The surface that this antibody Fv covered on UPF0250 protein CMP95_11285, from Gammaproteobacteria, spanned several strands together with neighbouring helices and loops, and mixed nonpolar side chains with charged ones. All structures and binding effects described here were computed, and only experiments could confirm them.

Target sequence: MNNRIPLENLKIQFPCEYPIKVIGTTSPKFFMTVMQILLKYDPSLSLAKTSERMSREGKYTSITFQFFAQGEQQLKSMFAELKNCSMVRLVL

Starting Fv: VH: QVQLVQSGAEVKKPGASVKVSCKAFGYSISLHVIHWVRQAPGQGLEWVGWIQNIIGMTNYAQKFQGRVTMTRDTSISTAYMELSRLRSDDTAVYYCARPSPRYGALDIWGQGTMVTVSS VL: DIQMTQSPSSVSASVGDRVTIACRASESIGNDLNWYQQRPGKAPQLLIYAATNLHSGVPSRFSGSGSGTDFTLTINSLQPEDFATYYCQQSDILESTFGGGTKLEIK

The predicted pose of the binder on its target:
Amino acid sequence: MNNRIPLENLKIQFPCEYPIKVIGTTSPKFFMTVMQILLKYDPSLSLAKTSERMSREGKYTSITFQFFAQGEQQLKSMFAELKNCSMVRLVL
Amino acid sequence: QVQLVQSGAEVKKPGASVKVSCKAFGYSISLHVIHWVRQAPGQGLEWVGWIQNIIGMTNYAQKFQGRVTMTRDTSISTAYMELSRLRSDDTAVYYCARPSPRYGALDIWGQGTMVTVSS
Amino acid sequence: DIQMTQSPSSVSASVGDRVTIACRASESIGNDLNWYQQRPGKAPQLLIYAATNLHSGVPSRFSGSGSGTDFTLTINSLQPEDFATYYCQQSDILESTFGGGTKLEIK
Repeated sequence: MNNRIPLENLKIQFPCEYPIKVIGTTSPKFFMTVMQILLKYDPSLSLAKTSERMSREGKYTSITFQFFAQGEQQLKSMFAELKNCSMVRLVL
Repeated sequence: QVQLVQSGAEVKKPGASVKVSCKAFGYSISLHVIHWVRQAPGQGLEWVGWIQNIIGMTNYAQKFQGRVTMTRDTSISTAYMELSRLRSDDTAVYYCARPSPRYGALDIWGQGTMVTVSS
Repeated sequence: DIQMTQSPSSVSASVGDRVTIACRASESIGNDLNWYQQRPGKAPQLLIYAATNLHSGVPSRFSGSGSGTDFTLTINSLQPEDFATYYCQQSDILESTFGGGTKLEIK
């Protein structure tokens, strides 16, 4: 039985919109700190492309960004910077 | 159309490990999140955790911390869930599922993999 | 850890009936609640997201309501294909929890 599945269906085409979710400790600076990091990698990002949600206890905030991804290396660099940010707990 | 196809049924003895695969078609898994959910026979759904596939970041339900490992191979658009130190109450169908990017609800599910743990 | 309590655990109904299924969260979850249908031997399928929004392709006889801690799935004019098990799910930022399920059986 041959493998007949086309490999080209396994790849994301760049450029594309990529929803990024950043979860971190709730603070007045959290949104702006994360936005400033993301703007280095996607200057087209705007408030209209974001949404925000808090945990039930208010300890954590989740922000979803409609990020314009231009390549895998851009995303990896951006994720690495977010992981090094002390306010950021998880990135999706 | 986008679909998730899982590996076949497994029969294991207590104390062993199982590794279930979840391959994406019509959709690259390399940039997306995969959830794992299990269902014991005649029982409800139980969330196991998720993996974010770009950097391999994971988040597991507390019940499975220390026994579950989620990994991926982005070159073949496949996610994996490995559960170790199996016991009889790990007998379940294991599903992988994709969260909707905007809403987080699980909008695409694999067909499920039955894992049976018996002596 | 948020507990999701579904009621009833099972219900018997006839084609054409209106059925209401409840889901209660142990803490407020806003509208972060999803509903799934699972037919015997099949994977679950998304019905409703964010408490009230029908997923693409879901018949309009399904509706969701509620916010905070108390949520309801309603099926108007039950059809033969609606006999299944229904699950609610809360999607907290860090973890997710399913309700225990409600089995809808033909009377």

Residues were numbered sequentially along each chain, without an antibody numbering scheme. Each step altered the template, meaning the best design so far, and was compared with it. The starting Fv had no reliable placement on the target.

## Step 1: Both third loops

Heavy-chain P101Q and light-chain I93D were together predicted to improve binding. The Fv now took a defined position, with heavy-chain Q101 against target P19. Light-chain D93 lay against target K21 and I23, formed salt bridges with K21 and R53, and hydrogen-bonded to S62. A carboxylate plausibly suited this basic patch, although neither change was tested alone. The pair entered the template.

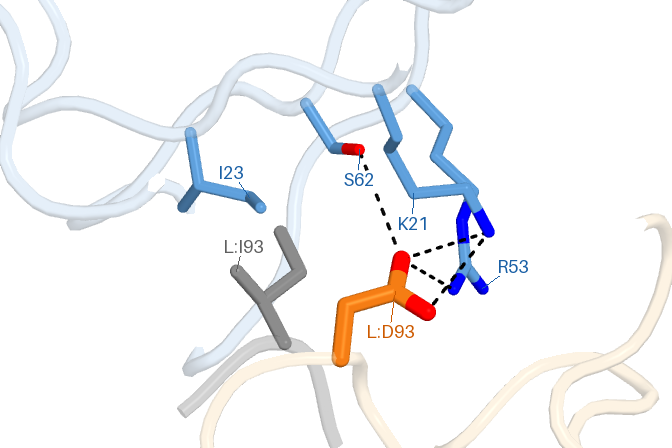
Light-chain I93D near target K21, I23, R53 and S62, with the old binder laid onto the new pose (old side chain gray, new orange, target residues blue). In every panel, a dashed line is a polar contact in that particular model; only those that persist from model to model count as bonds in the text.

## Step 2: Heavy-chain 52, 57 and 101

With heavy-chain Q52N, M57Q and Q101L, the modelled interface deteriorated, and the template was kept. The Fv could no longer be placed reliably. Previously, heavy-chain Q52 had rested on target L92, M57 on target K83 and L90, and Q101 on target P19. A shorter or more polar CDR-H2 side chain may have fitted the leucines less well, but the three effects could not be separated.

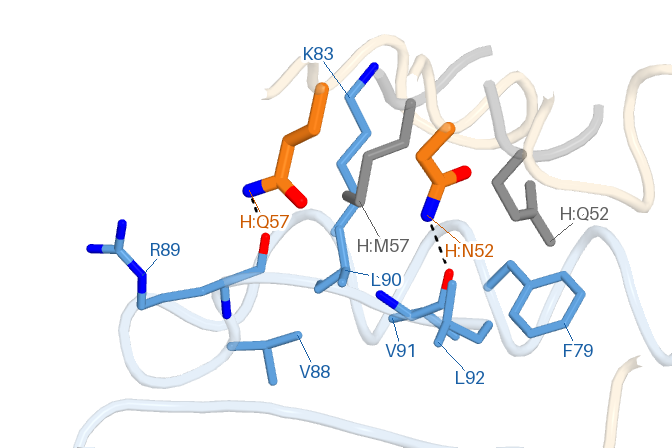
Heavy-chain M57Q and Q52N near target F79, K83, L90, V91 and L92.

## Step 3: Heavy-chain 52 and light-chain 93

Combining heavy-chain Q52N with light-chain D93I was predicted to impair binding, and both were dropped. Again no dependable pose emerged. Isoleucine could not form the salt bridges to target K21 and R53, while asparagine had less reach toward target L92. Either could have contributed.

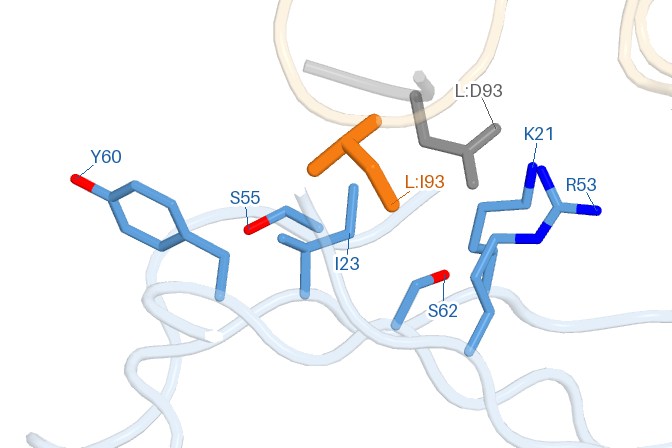
Light-chain D93I among target K21, I23, R53, S55, Y60 and S62.

## Step 4: Light-chain 55 and 95

Light-chain H55Y and E95S left predicted binding about the same and were not retained. Position 55 made no lasting target contact in either form. At 95, packing and a salt bridge with target R56 gave way to a hydrogen bond, while the backbone of heavy-chain Q101 gained a hydrogen bond to target K21. This salt bridge appeared replaceable.

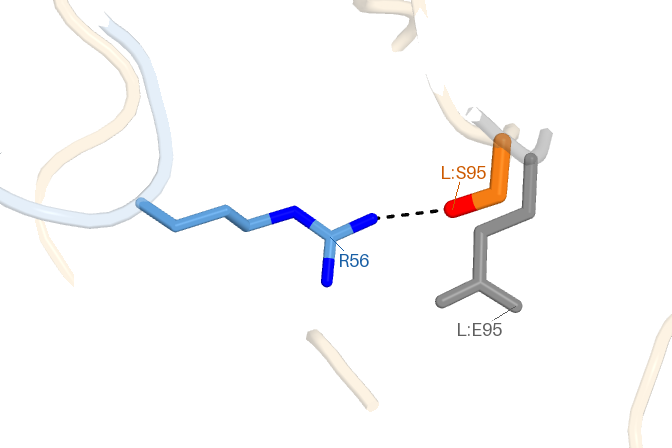
Light-chain E95S beside target R56.

## Step 5: A glycine and two aspartates

Heavy-chain G56A with light-chain D32N and D93I had little net effect on predicted binding, so the template stood. Heavy-chain 56 stayed out of contact. In a shifted pose, light-chain N32 hydrogen-bonded to target R53 in place of a salt bridge, and light-chain I93 packed along target R53, M54, S55 and S62. Light-chain D92 switched its salt bridge from target R56 to R53, perhaps compensating for the removed charges.

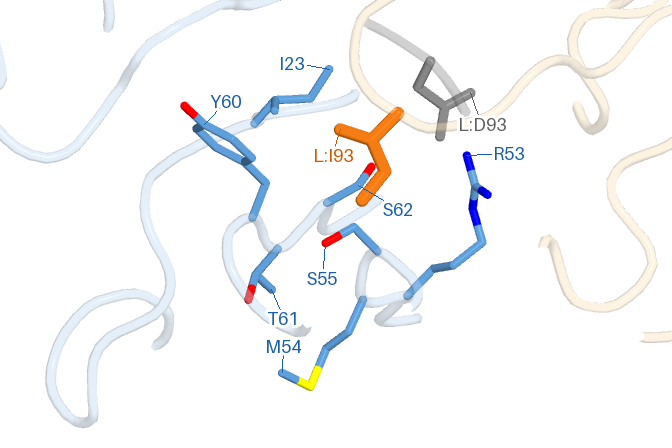
Light-chain D93I near target I23, R53, M54, S55 and S62, with the old binder laid onto the new pose.

## Step 6: Heavy-chain 101, light-chain 30 and 93

Heavy-chain Q101L with light-chain G30R and D93P was predicted to boost binding greatly, and all three joined the template. The pose shifted, and heavy-chain L101 reached target I12 and Y18 as well as P19. Light-chain R30 lay against target R53, where glycine had made no contact. Light-chain P93 gave up the aspartate's salt bridges and nestled against target K21, I23 and L92. Broader nonpolar packing may have outweighed the lost charge pairs, though no single change could take the credit.

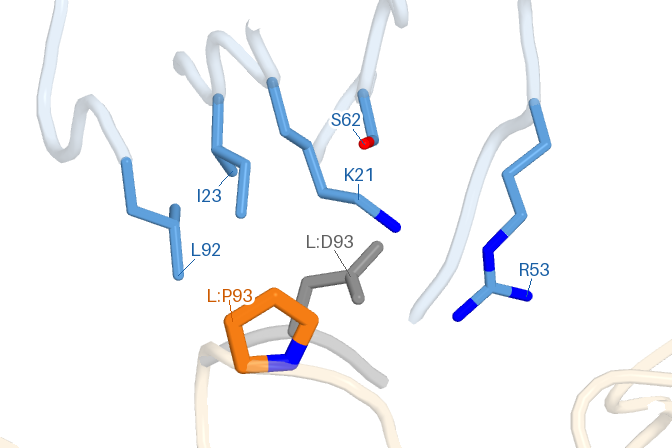
Light-chain D93P among target K21, I23, R53, S62 and L92.

## Step 7: Light-chain 93 alone

Light-chain P93I was predicted to destabilize the complex, so proline stayed. Isoleucine kept target I23 but exchanged K21 and L92 for R53, S55 and S62. As the pose moved, light-chain E27 lost its hydrogen bond to the target R56 backbone, and light-chain L94 left target L90. Both side chains being nonpolar, proline's advantage probably lay in its compact shape or its restraint of the loop.

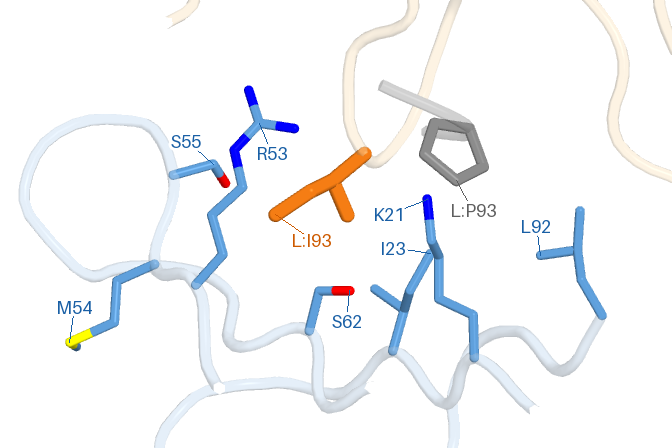
Light-chain P93I near target K21, I23, R53, S55, S62 and L92.

## Step 8: Light-chain 31 and 91

Predicted binding was essentially unchanged by light-chain N31D and S91A, and neither was kept. Neither position engaged the target consistently before or after. A new contact between heavy-chain V2 and target N9 brought no evident benefit.

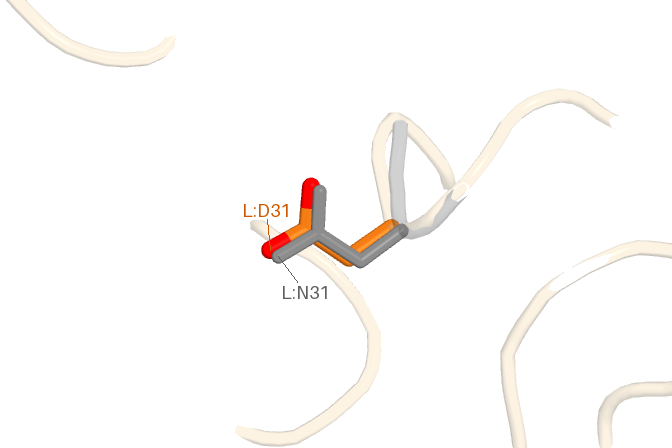
Light-chain N31D, with no target residue close enough to draw.

## Step 9: Both first loops

Heavy-chain H32V and light-chain E27Y were predicted to diminish binding and were set aside. Valine lost the histidine's contact with target I12. Tyrosine lay against target R56 and E57 but lacked the glutamate's hydrogen bond to the R56 backbone. The pose shifted, also parting heavy-chain L101 from target I12 and light-chain P93 from target K21. The added aromatic surface apparently did not repay these losses.

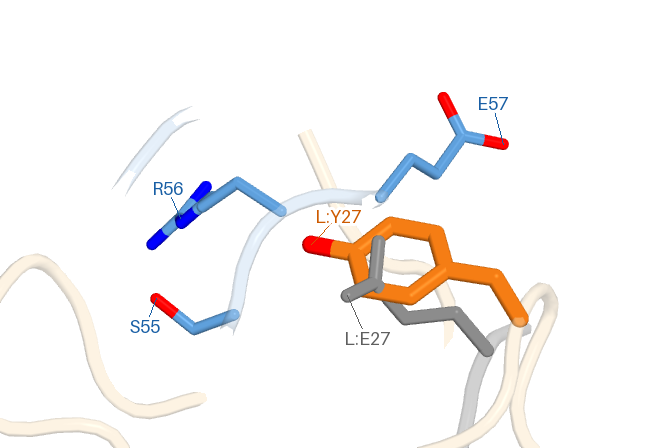
Light-chain E27Y beside target S55, R56 and E57.

## Step 10: Heavy-chain 101 and light-chain 32

Heavy-chain L101Q with light-chain D32E made no appreciable difference to predicted binding, and the template remained. Glutamine kept target P19 but lost I12 and Y18, while glutamate preserved the salt bridge to target R53. In the shifted pose, light-chain R30 gained a hydrogen bond to the target M54 backbone. Either the leucine's extra packing mattered little or the light chain offset its loss.

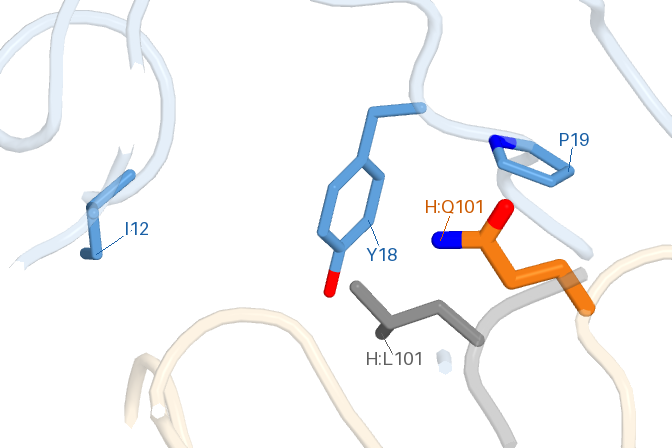
Heavy-chain L101Q near target I12, Y18 and P19.

## Step 11: Light-chain 92

Light-chain D92W was predicted to impair binding severely and was rejected. Aspartate had hydrogen-bonded to target S55 and paired with R56. Tryptophan spread over target R53, M54, S55 and S62 instead, while light-chain I2 and E27 lost their contacts with target R56, and light-chain P93 lost target K21. The bulky, uncharged ring seemed both to remove a polar anchor and to disturb its neighbours.

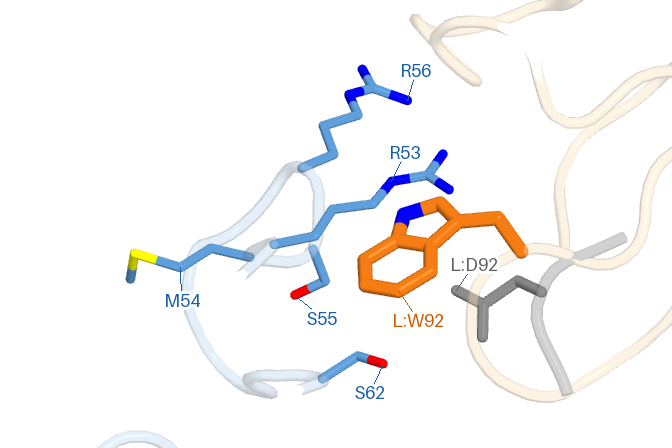
Light-chain D92W among target R53, M54, S55, R56 and S62.

## Step 12: Light-chain 93 and 95

After light-chain P93I and E95D, the modelled interface deteriorated sharply, and neither was adopted. D95 formed a salt bridge with target R56, which E95 had only grazed in this template. However, I93 again lost target K21 and L92, and the shifted pose drew heavy-chain L101 off target I12 and P19 and light-chain L94 off target I23. The decline exceeded that for P93I alone, suggesting that the shorter acid added a cost here despite its salt bridge.

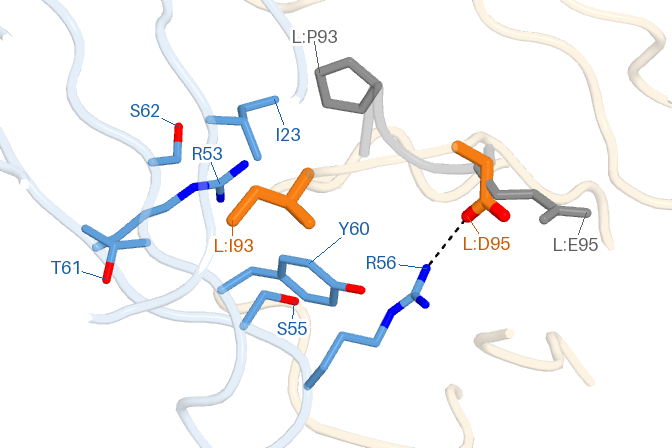
Light-chain P93I and E95D near target I23, S55, R56, Y60 and S62, with the old binder laid onto the new pose.

## Step 13: Heavy-chain 52 and 99, light-chain 91

Heavy-chain Q52N and P99D with light-chain S91A were predicted to destabilize the complex and were discarded. N52 traded packing against target L92 for a hydrogen bond to the target V91 backbone. D99 placed a charge at the fringe of nonpolar target L92, and A91 stayed out of contact. The pose moved, and heavy-chain L101 lost target I12. Every variant carrying Q52N had fared worse, although that change never appeared alone.

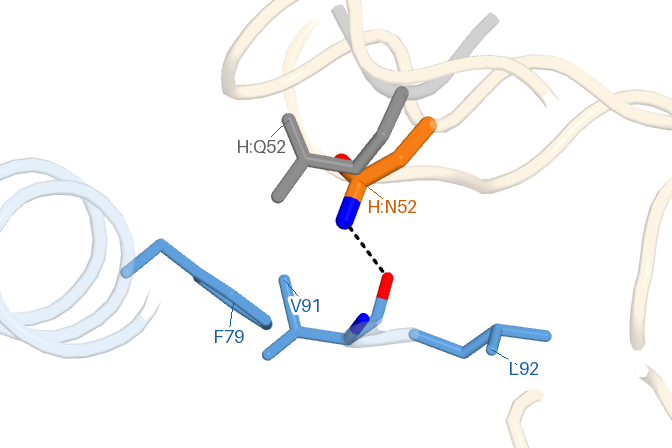
Heavy-chain Q52N near target F79, V91 and L92.

## Step 14: Heavy-chain 104

Heavy-chain G104R was predicted to stabilize the complex and entered the template. Glycine had made no steady contact, whereas arginine lay against target K21 and L92. Since lysine is also positive, the gain probably came from a long side chain filling unused space, with no help from charge pairing with K21.

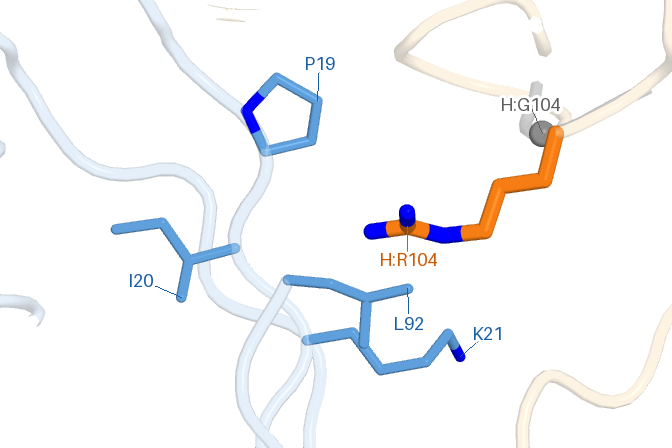
Heavy-chain G104R beside target P19, I20, K21 and L92.

## Step 15: Heavy-chain 54 and 104

Heavy-chain I54L and R104Q left predicted binding roughly level and were not carried forward. Leucine added target E72 and L75 to the existing helix contacts with K76 and F79, while glutamine only brushed target K21 and L92. The light-chain E95 backbone also gained a hydrogen bond to target R56. Gains and losses may have cancelled.

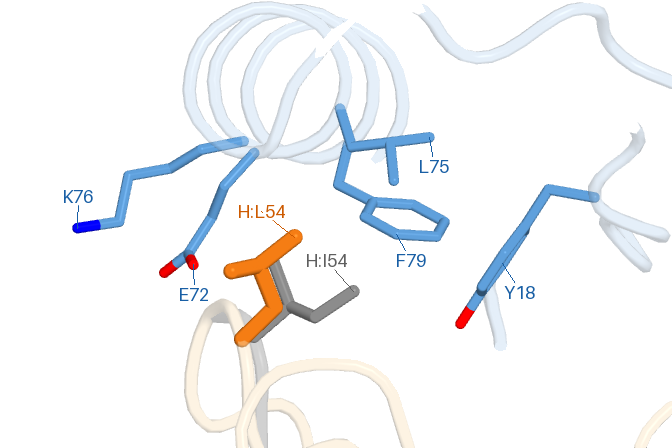
Heavy-chain I54L among target Y18, E72, L75, K76 and F79.

## Step 16: Heavy-chain 26 and 27

With heavy-chain G26E and Y27W, the modelled interface improved, and both were kept. Tryptophan settled against target L10, which tyrosine had scarcely reached, and heavy-chain I54 gained contact with target Y18. The new glutamate only skimmed target K11. The larger ring covering a leucine offered a plausible explanation, but the two changes were not separated.

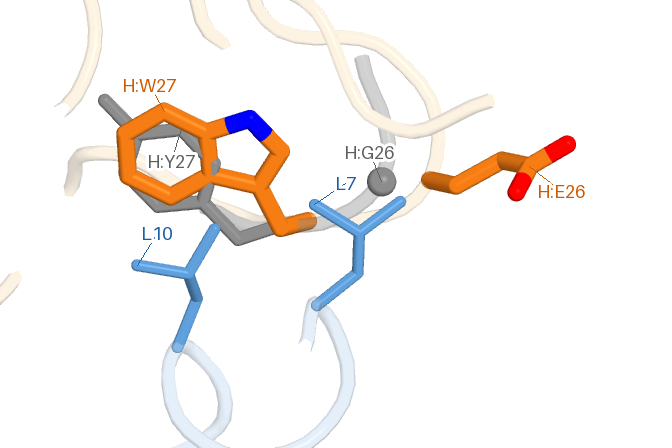
Heavy-chain G26E and Y27W near target L7 and L10.

## The resulting design

The step 16 design was the best overall, with predicted binding far better than at the start. It carried heavy-chain G26E, Y27W, P101L and G104R, and light-chain G30R and I93P.

Final Fv: VH: QVQLVQSGAEVKKPGASVKVSCKAFEWSISLHVIHWVRQAPGQGLEWVGWIQNIIGMTNYAQKFQGRVTMTRDTSISTAYMELSRLRSDDTAVYYCARPSLRYRALDIWGQGTMVTVSS VL: DIQMTQSPSSVSASVGDRVTIACRASESIRNDLNWYQQRPGKAPQLLIYAATNLHSGVPSRFSGSGSGTDFTLTINSLQPEDFATYYCQQSDPLESTFGGGTKLEIK

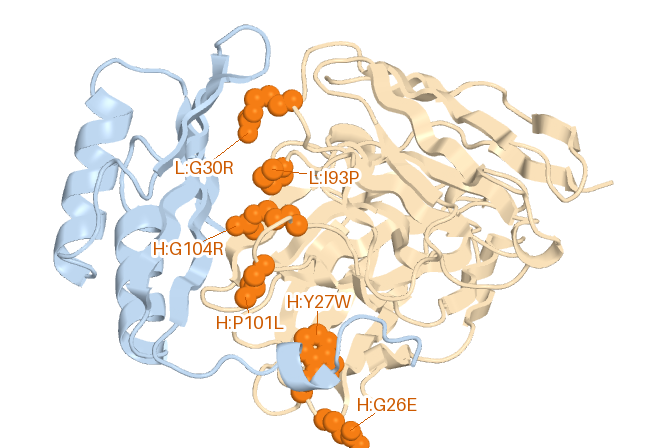
The whole final complex, with the target pale blue, the binder pale orange and side chains differing from the start as orange spheres.

## What the target asked of a binder

The predictions favored broad nonpolar coverage by the heavy chain. In the confidently modelled final complex, heavy-chain W27 covered target L10, heavy-chain L31 and L101 met target I12, and heavy-chain I54 and I55 lay on target F79. Heavy-chain W50, Q52 and M57 covered the target's L90 to L92 stretch. A long side chain was favored at heavy-chain 104, where arginine packed against target K21 and L92 and hydrogen-bonded to the L92 backbone.

In the light chain, the predictions favored proline at 93 against target K21, I23 and L92, with acidic residues nearby: D92 paired with target R56, E27 bonded to that residue's backbone, and D32 paired with target R53. Single changes gave the firmest support to light-chain P93 and D92 and heavy-chain R104.

The predictions disfavored tryptophan at light-chain 92 and isoleucine in place of light-chain P93. Less certainly, because they came with other changes, they disfavored heavy-chain Q52N and H32V and light-chain E27Y and E95D. A new contact or salt bridge tended not to help when neighbouring residues lost their hold on the target.